Client: The target is the ARMC9 CTLH-like domain-containing protein from Mesangiospermae: MVLITTFSKLEVSILRYYIVQAVQFGRKDKLTEFFGIYGNDLLQSGQDWTPWFAIPYLKNPSLDPQFRVYFSREWFDALHLSFRNFLSEIFNGTHILQQKLCLMF

The starting nanobody, numbered sequentially, is: QVQLQESGGGLVQAGGSLRLSCAASGRTLGKFVVGWYRQAPGKERELVATITPDFLTLYADSVRGRFTIARDNAKNTVYLQMNSLNPEDTAVYYCNAFGYDDDDDVTRTYWGQGTQVTVSS

Modelled complex:
């Protein structure tokens, strides 16, 4: 349960990181492609993705109050920590599965 | 600076169709992400469909396959064709435009006043 919730939040953050990186490298084509492939799935996720669909058409999203936080070092550092914590939970989950297999024998 | 006017709502029987229009004045919608939202009594407003300046369309699961969003930039108008309506589609429908206005660095959000859609069984 905690792992599933952590994965969902991490997935949202990684996708937003991808969008921010595409903006910073001037790759509007990658944003259009990304939303064409994943846009409807994003709408189903329970997160409000609607403002993010406008990012390819914004002149400077790093200055917009709504998006500015995602271009900050503080946000990236929090994402990095969350990713490390998620990897630690994956290794713990793998260990628990191995213990269960041993008990079955 | 942008004014949005919805029209086309009304009373329709289940299984019927309606076409909503969102006409803009003031500025062109061509650079805006335009969406239709709906709000049923006692519920939160939810996104129904959206269309980007590059004509990418996206839909909520509850309406996919039944509703179609389209834009006509020459008429500065966005449409929502609603087919196979059921009573759960009953709501006030709002047009929303989100994006830049004349290339400034600040996004703008504009809402229409809404149009009532009522689907009777």
């Amino acid at each position: 349960m905690v792992l599933i919730t952590t994965f969902s939040k991490l997935e949202v953050s990684i996708l937003r990181y991808y969008i921010v990186q595409a903006v910073q490298f001037g790759r509007k084509d990658k944003l259009t492609e990304f939303f064409g492939i994943y846009g409807n799935d994003l709408l189903q996720s329970g997160q409000d993705w609607t403002p993010w669909f406008a990012i390819p058409y914004l002149k400077n999203p790093s200055l917009d109050p709504q998006f500015r936080v995602y271009f900050s070092r503080e946000w990236f550092d929090a994402l990095h920590l969350s990713f490390r914590n998620f990897l630690s939970e994956i290794f713990n989950g793998t260990h628990i599965l191995q213990q269960k297999l041993c008990l079955m024998f | 600076q942008v004014q949005l006017q919805e029209s086309g709502g009304g009373l329709v029987q289940a299984g019927g169709s309606l076409r909503l229009s969102c006409a803009a004045s003031g500025r062109t919608l061509g650079k805006f992400v335009v969406g239709w939202y709906r709000q049923a009594p006692g519920k939160e407003r939810e996104l129904v469909a959206t269309i980007t300046p590059d004509f990418l369309t996206l839909y909520a699961d509850s309406v996919r396959g039944r509703f179609t969003i389209a834009r006509d930039n020459a008429k500065n108008t966005v449409y929502l064709q609603m087919n196979s309506l059921n009573p759960e589609d009953t709501a006030v429908y709002y047009c929303n435009a989100f994006g830049y206005d004349d290339d400034d660095d600040v996004t703008r959000t504009y809402w229409g006043q809404g149009t009532q859609v009522t689907v009777s069984s």

Consultant: All structures and effects on binding here are computed, not measured.

Client: What do the binder changes P53A, T57H and F98I do?

Consultant: Predicted affinity holds level, so the starting design remains the current lead. Ala53 rests against target Tyr57 as proline does, and binder position 57 has no steady contact either way. Ile98 keeps target Pro51 but trades Ala54 for Thr50.

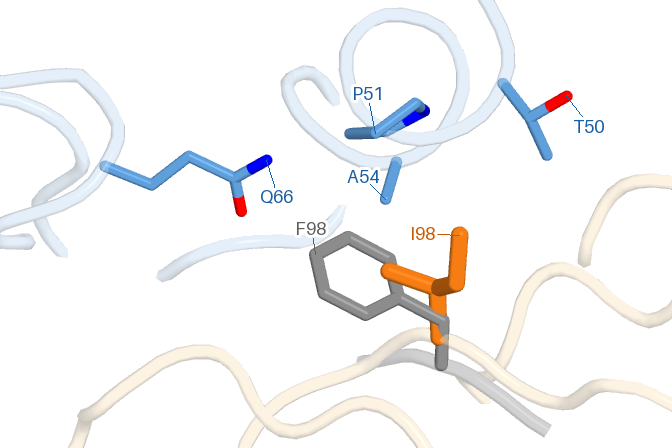
F98I, with the old side chain gray, the new one orange, and target Thr50, Pro51, Ala54 and Gln66 blue. Here and below, any dashes link polar atoms that lie close in one sampled model; only those that persist from model to model count as bonds in the text.

Client: What about K31N, D102E and D104E?

Consultant: The modelled interaction gets stronger, and this variant becomes the current lead. Asn31 only grazes target Tyr57, and neither glutamate has a steady partner. Elsewhere, binder Leu58 gains target Leu43 while other contacts disappear, so the interface offers no clear explanation.

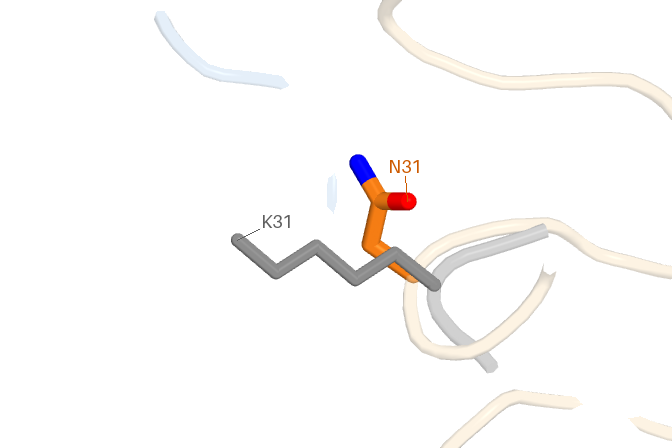
K31N, with no target residue close enough to draw.

Client: And P53Y alone?

Consultant: Predicted affinity falls sharply, so proline stays. Pro53 lies against target Tyr57, whereas the tyrosine variant cannot be placed reliably on the target. Since alanine is tolerated in the first variant, the larger ring may simply not fit.

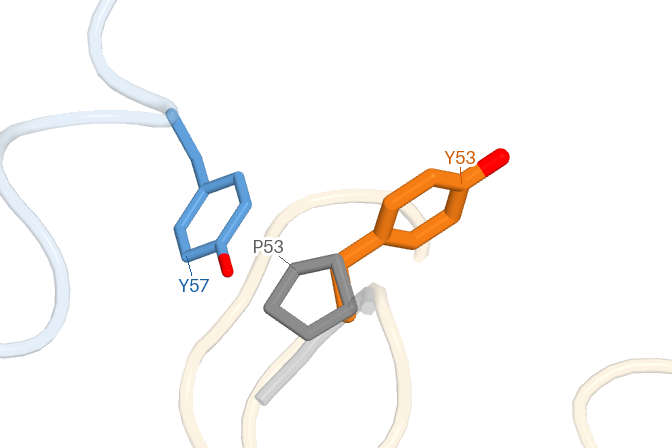
P53Y beside target Tyr57.

Client: How does Y100E fare?

Consultant: Predicted affinity rises, making this the current lead. Like tyrosine, Glu100 lies against target Leu58 and Lys59, and it adds a hydrogen bond to the Lys59 backbone. Binder Glu104 and Thr107 gain backbone hydrogen bonds to target Lys59 and Asp64, respectively. An acid plausibly suits the nearby lysine, despite the like charge of Asp64.

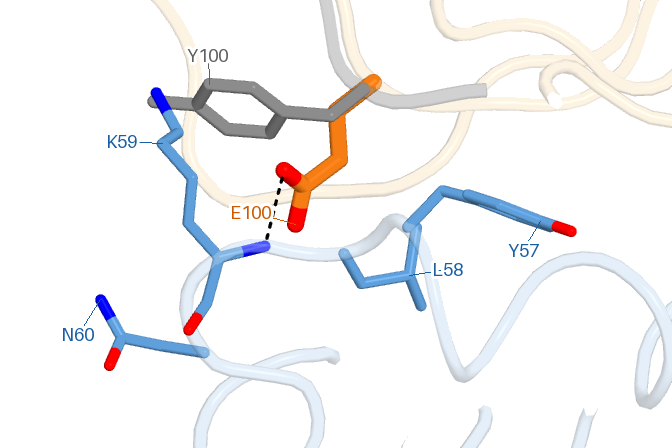
Y100E with target Tyr57, Leu58, Lys59 and Asn60.

Client: What happens with D54G, F98L and T107Y?

Consultant: The modelled interaction gets weaker, and the variant is dropped. Gly54 lacks aspartate's hydrogen bond to target Tyr57. Leu98 touches target Thr50 instead of Pro51, Ala54 and Phe67. Tyr107 reaches target Pro51 and Phe67 but gives up threonine's hydrogen bonds to Asp64. Any of these losses could matter.

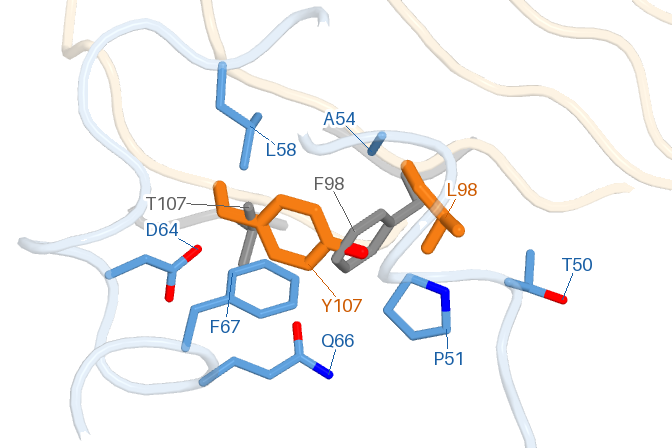
T107Y and F98L with target Thr50, Pro51, Ala54, Leu58, Asp64 and Phe67.

Client: What does V106I do?

Consultant: It leaves predicted affinity about the same, so valine stays. Val106 sits against target Pro65, while isoleucine only brushes Pro65 and Asp64. A salt bridge appears between binder Glu100 and target Lys59 without evident net benefit.

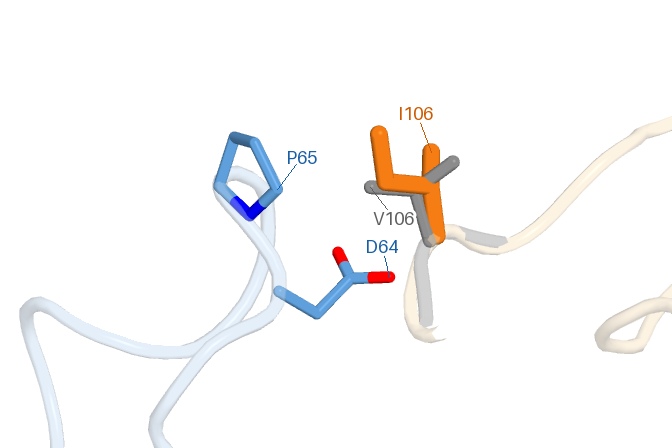
V106I near target Asp64 and Pro65.

Client: And V34L?

Consultant: The modelled interaction is essentially unchanged, and the current lead stands. Neither side chain steadily contacts the target. Binder Thr107 gains a hydrogen bond to target Gln66, perhaps offsetting contacts lost by binder Phe98 and Glu104.

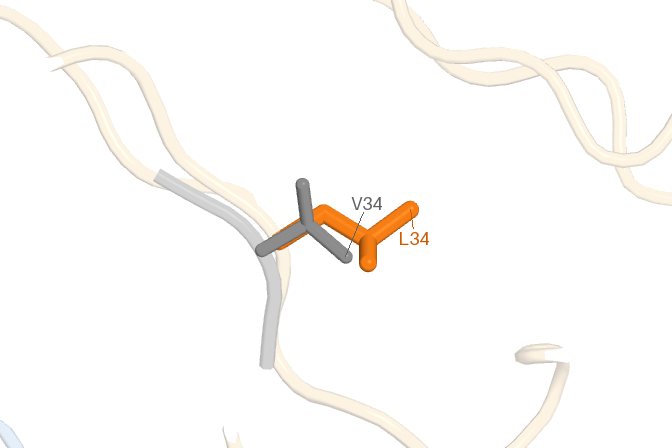
V34L, with no target residue near enough to show.

Client: How about D54S, F98N and D105L?

Consultant: Predicted affinity falls, so none is kept. Ser54 preserves the hydrogen bond to target Tyr57, and Leu105 settles against target Lys59, which aspartate only skims. Asn98, however, loses phenylalanine's hold on target Pro51, Ala54 and Phe67. A small polar group facing that nonpolar patch is the likeliest cause, though it is not tested alone.

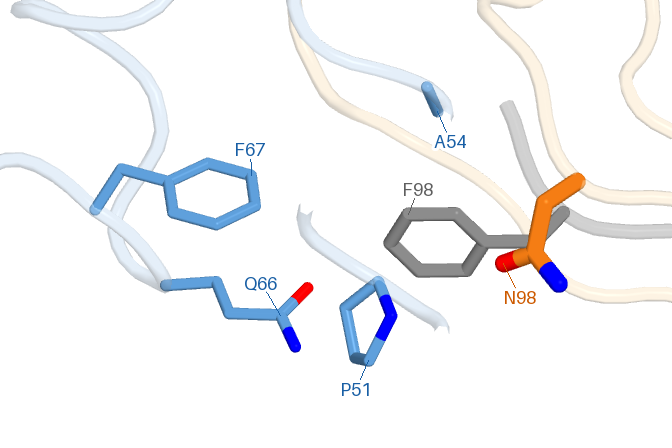
F98N with target Pro51, Ala54, Gln66 and Phe67.

Client: What comes of L58I, Y59E and E100F?

Consultant: Predicted affinity hardly moves, and the current lead remains. Ile58 retains target Gly39, Leu43 and Phe53 but loses Asn40. Binder position 59 keeps its backbone hydrogen bond to target Asn40 despite the new side chain. Phe100 still covers target Leu58 and Lys59, shedding both a hydrogen bond and the like charge near Asp64, effects that may cancel.

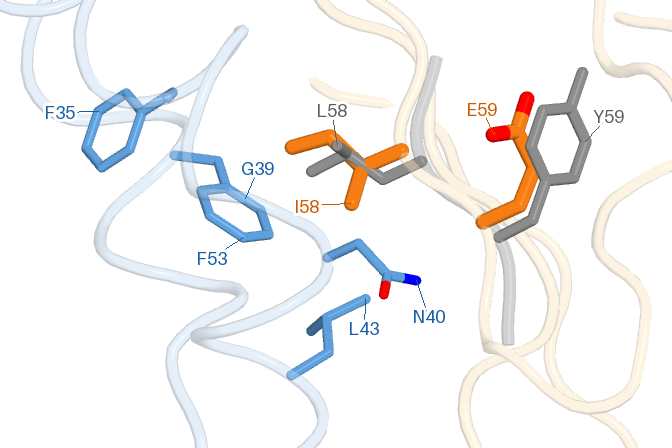
L58I and Y59E with target Phe35, Gly39, Asn40, Leu43 and Phe53.

Client: And T107H by itself?

Consultant: The modelled interaction gets much weaker, so threonine stays. His107 still touches target Leu58 and hydrogen-bonds to Asp64, but the backbone bond to Asp64 is gone. Binder Phe98, Glu100 and Glu104 also lose contacts, suggesting that the bulkier ring unsettles their shared loop, CDR3.

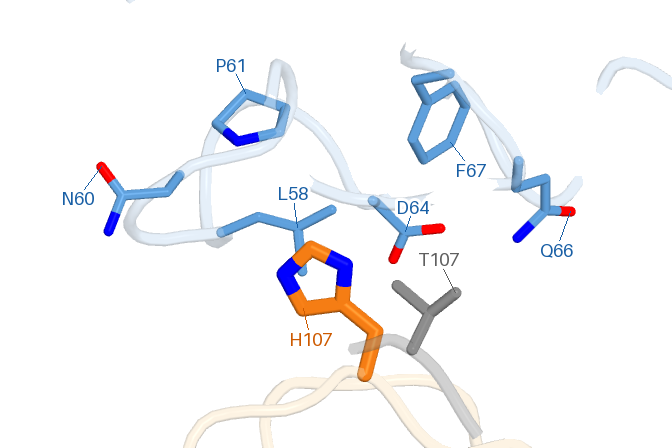
T107H among target Leu58, Asn60, Asp64 and Phe67.

Client: What about V34L, T57A, L58F and E104T together?

Consultant: Predicted affinity rises, and all four changes enter the current lead. Phe58 keeps leucine's contacts with target Gly39, Asn40, Leu43 and Phe53 and also reaches Phe35. Leu34 has no steady contact, Ala57 grazes target Asn40, and Thr104 retains the backbone bond to target Lys59. Binder Glu100 gains a salt bridge to that lysine, and binder Asp105 meets target Leu63. Fuller aromatic packing by Phe58 is a plausible explanation, but no variant isolates it.

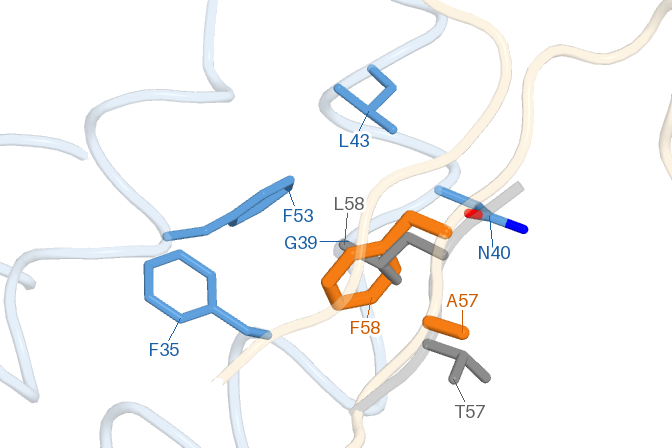
L58F and T57A with target Phe35, Gly39, Asn40, Leu43 and Phe53.

Client: What do F32Y, F55G and T109S do?

Consultant: The modelled interaction stays about as strong, and they are not adopted. None of these binder positions steadily engages the target before or after.

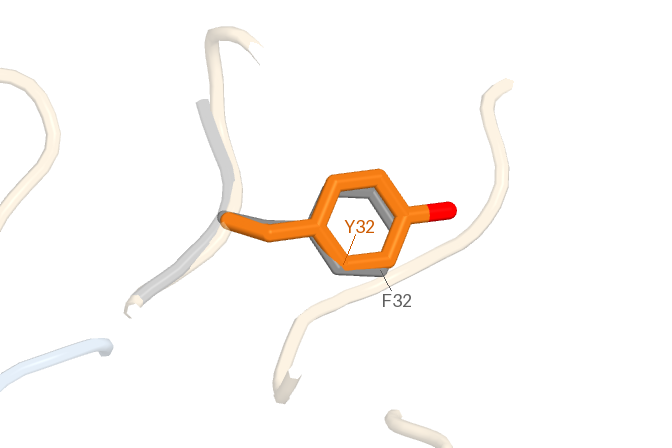
F32Y, with no target residue within drawing range.

Client: And D54E, E100D and T104D?

Consultant: Together they weaken the modelled interaction and are set aside. Glu54 keeps target Tyr57 and adds a hydrogen bond to Thr32. But Asp100 loses the salt bridge to target Lys59, and Asp104 loses the backbone bond to it. Reach and geometry seem to matter here beyond negative charge alone.

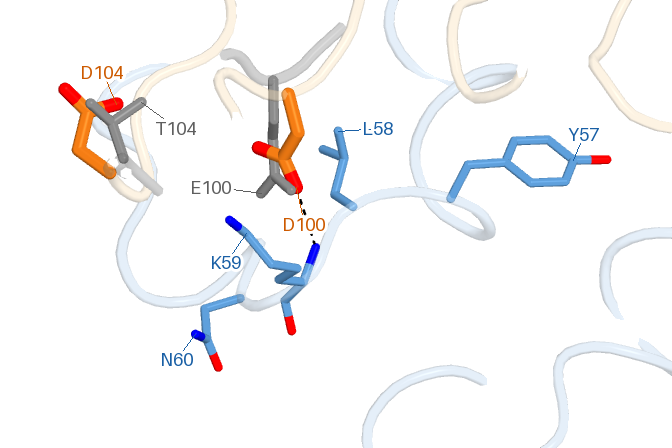
E100D and T104D with target Tyr57, Leu58, Lys59 and Asn60.

Client: How do T52S, D54T, F58V and T104A fare?

Consultant: Predicted affinity falls, leaving the current lead in place. Ser52 gains a hydrogen bond to target Tyr57, and Thr54 keeps one. The smaller Val58 misses target Phe35, while Ala104 lets go of target Lys59 and binder Glu100 loses its salt bridge. The cost could arise at either site.

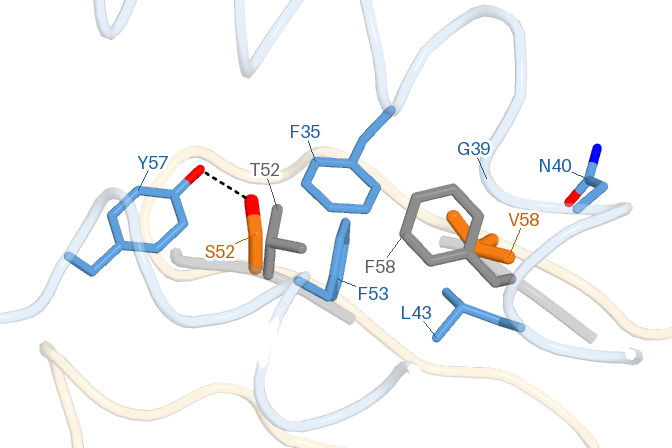
F58V and T52S with target Phe35, Leu43, Phe53 and Tyr57.

Client: What about T109S on its own?

Consultant: There is little difference in predicted affinity, so threonine stays. Neither residue has a steady target partner. Binder Phe98 loses target Phe67, apparently at little cost.

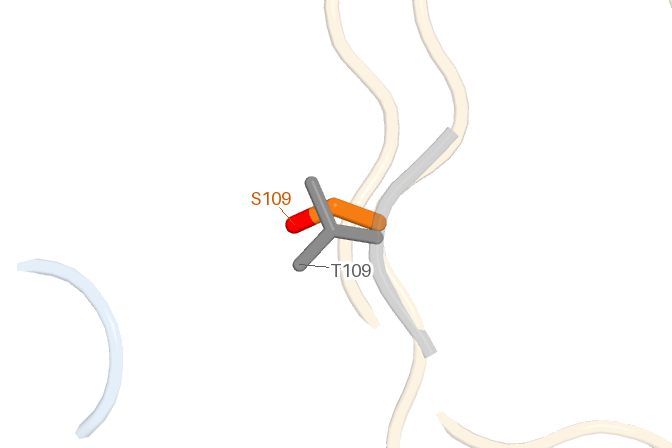
T109S, with no target residue close enough to appear.

Client: And F58V, F98L and D105A?

Consultant: The modelled interaction gets far weaker, and the variant is discarded. Val58 again misses target Phe35, Leu98 trades target Phe67 for Thr50, and Ala105 keeps target Leu63 but cannot make aspartate's hydrogen bond to Asn60. The salt bridge to target Lys59 also goes, as does binder Thr104's bond to it. Removing two aromatic rings may compound these polar losses.

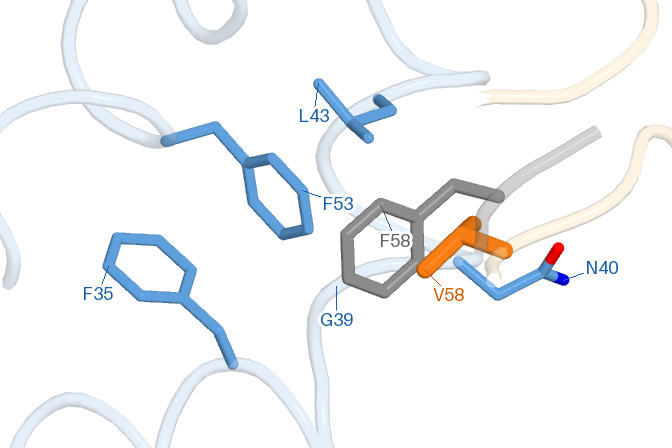
F58V with target Phe35, Gly39, Asn40, Leu43 and Phe53.

Client: What happens with N31M, P53A and F58V?

Consultant: Predicted affinity falls, so the current lead holds. Met31 contacts target Tyr57 more fully than asparagine does, and Ala53 preserves proline's contact there. Val58 loses target Phe35, and the same two links to target Lys59 disappear. Every variant carrying F58V fares worse, which points toward that change, although it never comes alone.

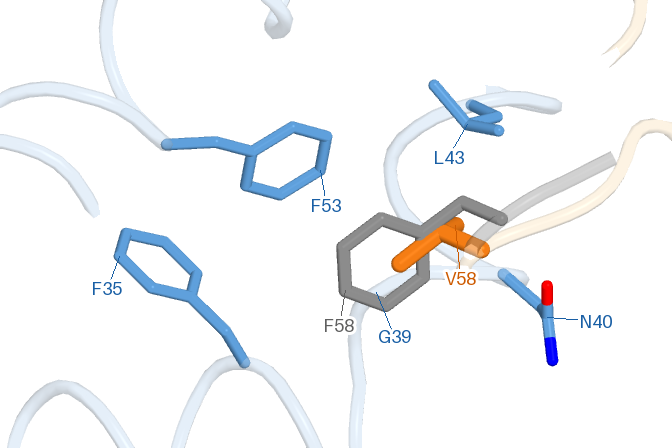
F58V facing target Phe35, Gly39, Asn40, Leu43 and Phe53.

Client: Which design is best overall?

Consultant: The one carrying K31N, V34L, T57A, L58F, Y100E, D102E and D104T relative to the start. Its predicted affinity is far higher, with moderate confidence in the modelled interface.

Its sequence is: QVQLQESGGGLVQAGGSLRLSCAASGRTLGNFVLGWYRQAPGKERELVATITPDFLAFYADSVRGRFTIARDNAKNTVYLQMNSLNPEDTAVYYCNAFGEDEDTDVTRTYWGQGTQVTVSS

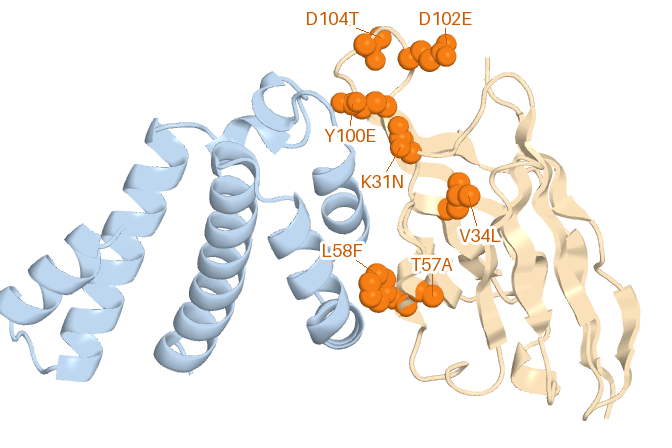
The final complex, with the target pale blue, the binder pale orange, and side chains differing from the start as orange spheres.

Client: What does this target want from a binder?

Consultant: The predictions favor aromatic rings on two largely nonpolar patches: binder Phe58 against target Phe35, Leu43 and Phe53, and binder Phe98 against target Pro51, Ala54 and Phe67, although isoleucine at 98 is tolerated in one combination. Around target Tyr57, they favor compact binder residues at 52 and 53 and a hydrogen-bonding side chain at 54.

Along the target's loop, they favor well-placed polar contacts: binder Glu100 and position 104 with target Lys59, binder Asp105 with target Asn60, and a small binder Thr107 with target Asp64.

The clearest changes to avoid are P53Y and T107H, each predicted to be very costly alone. Combined changes also argue, less firmly, against valine at binder position 58, leucine or asparagine at 98, and shortening Glu100 to aspartate.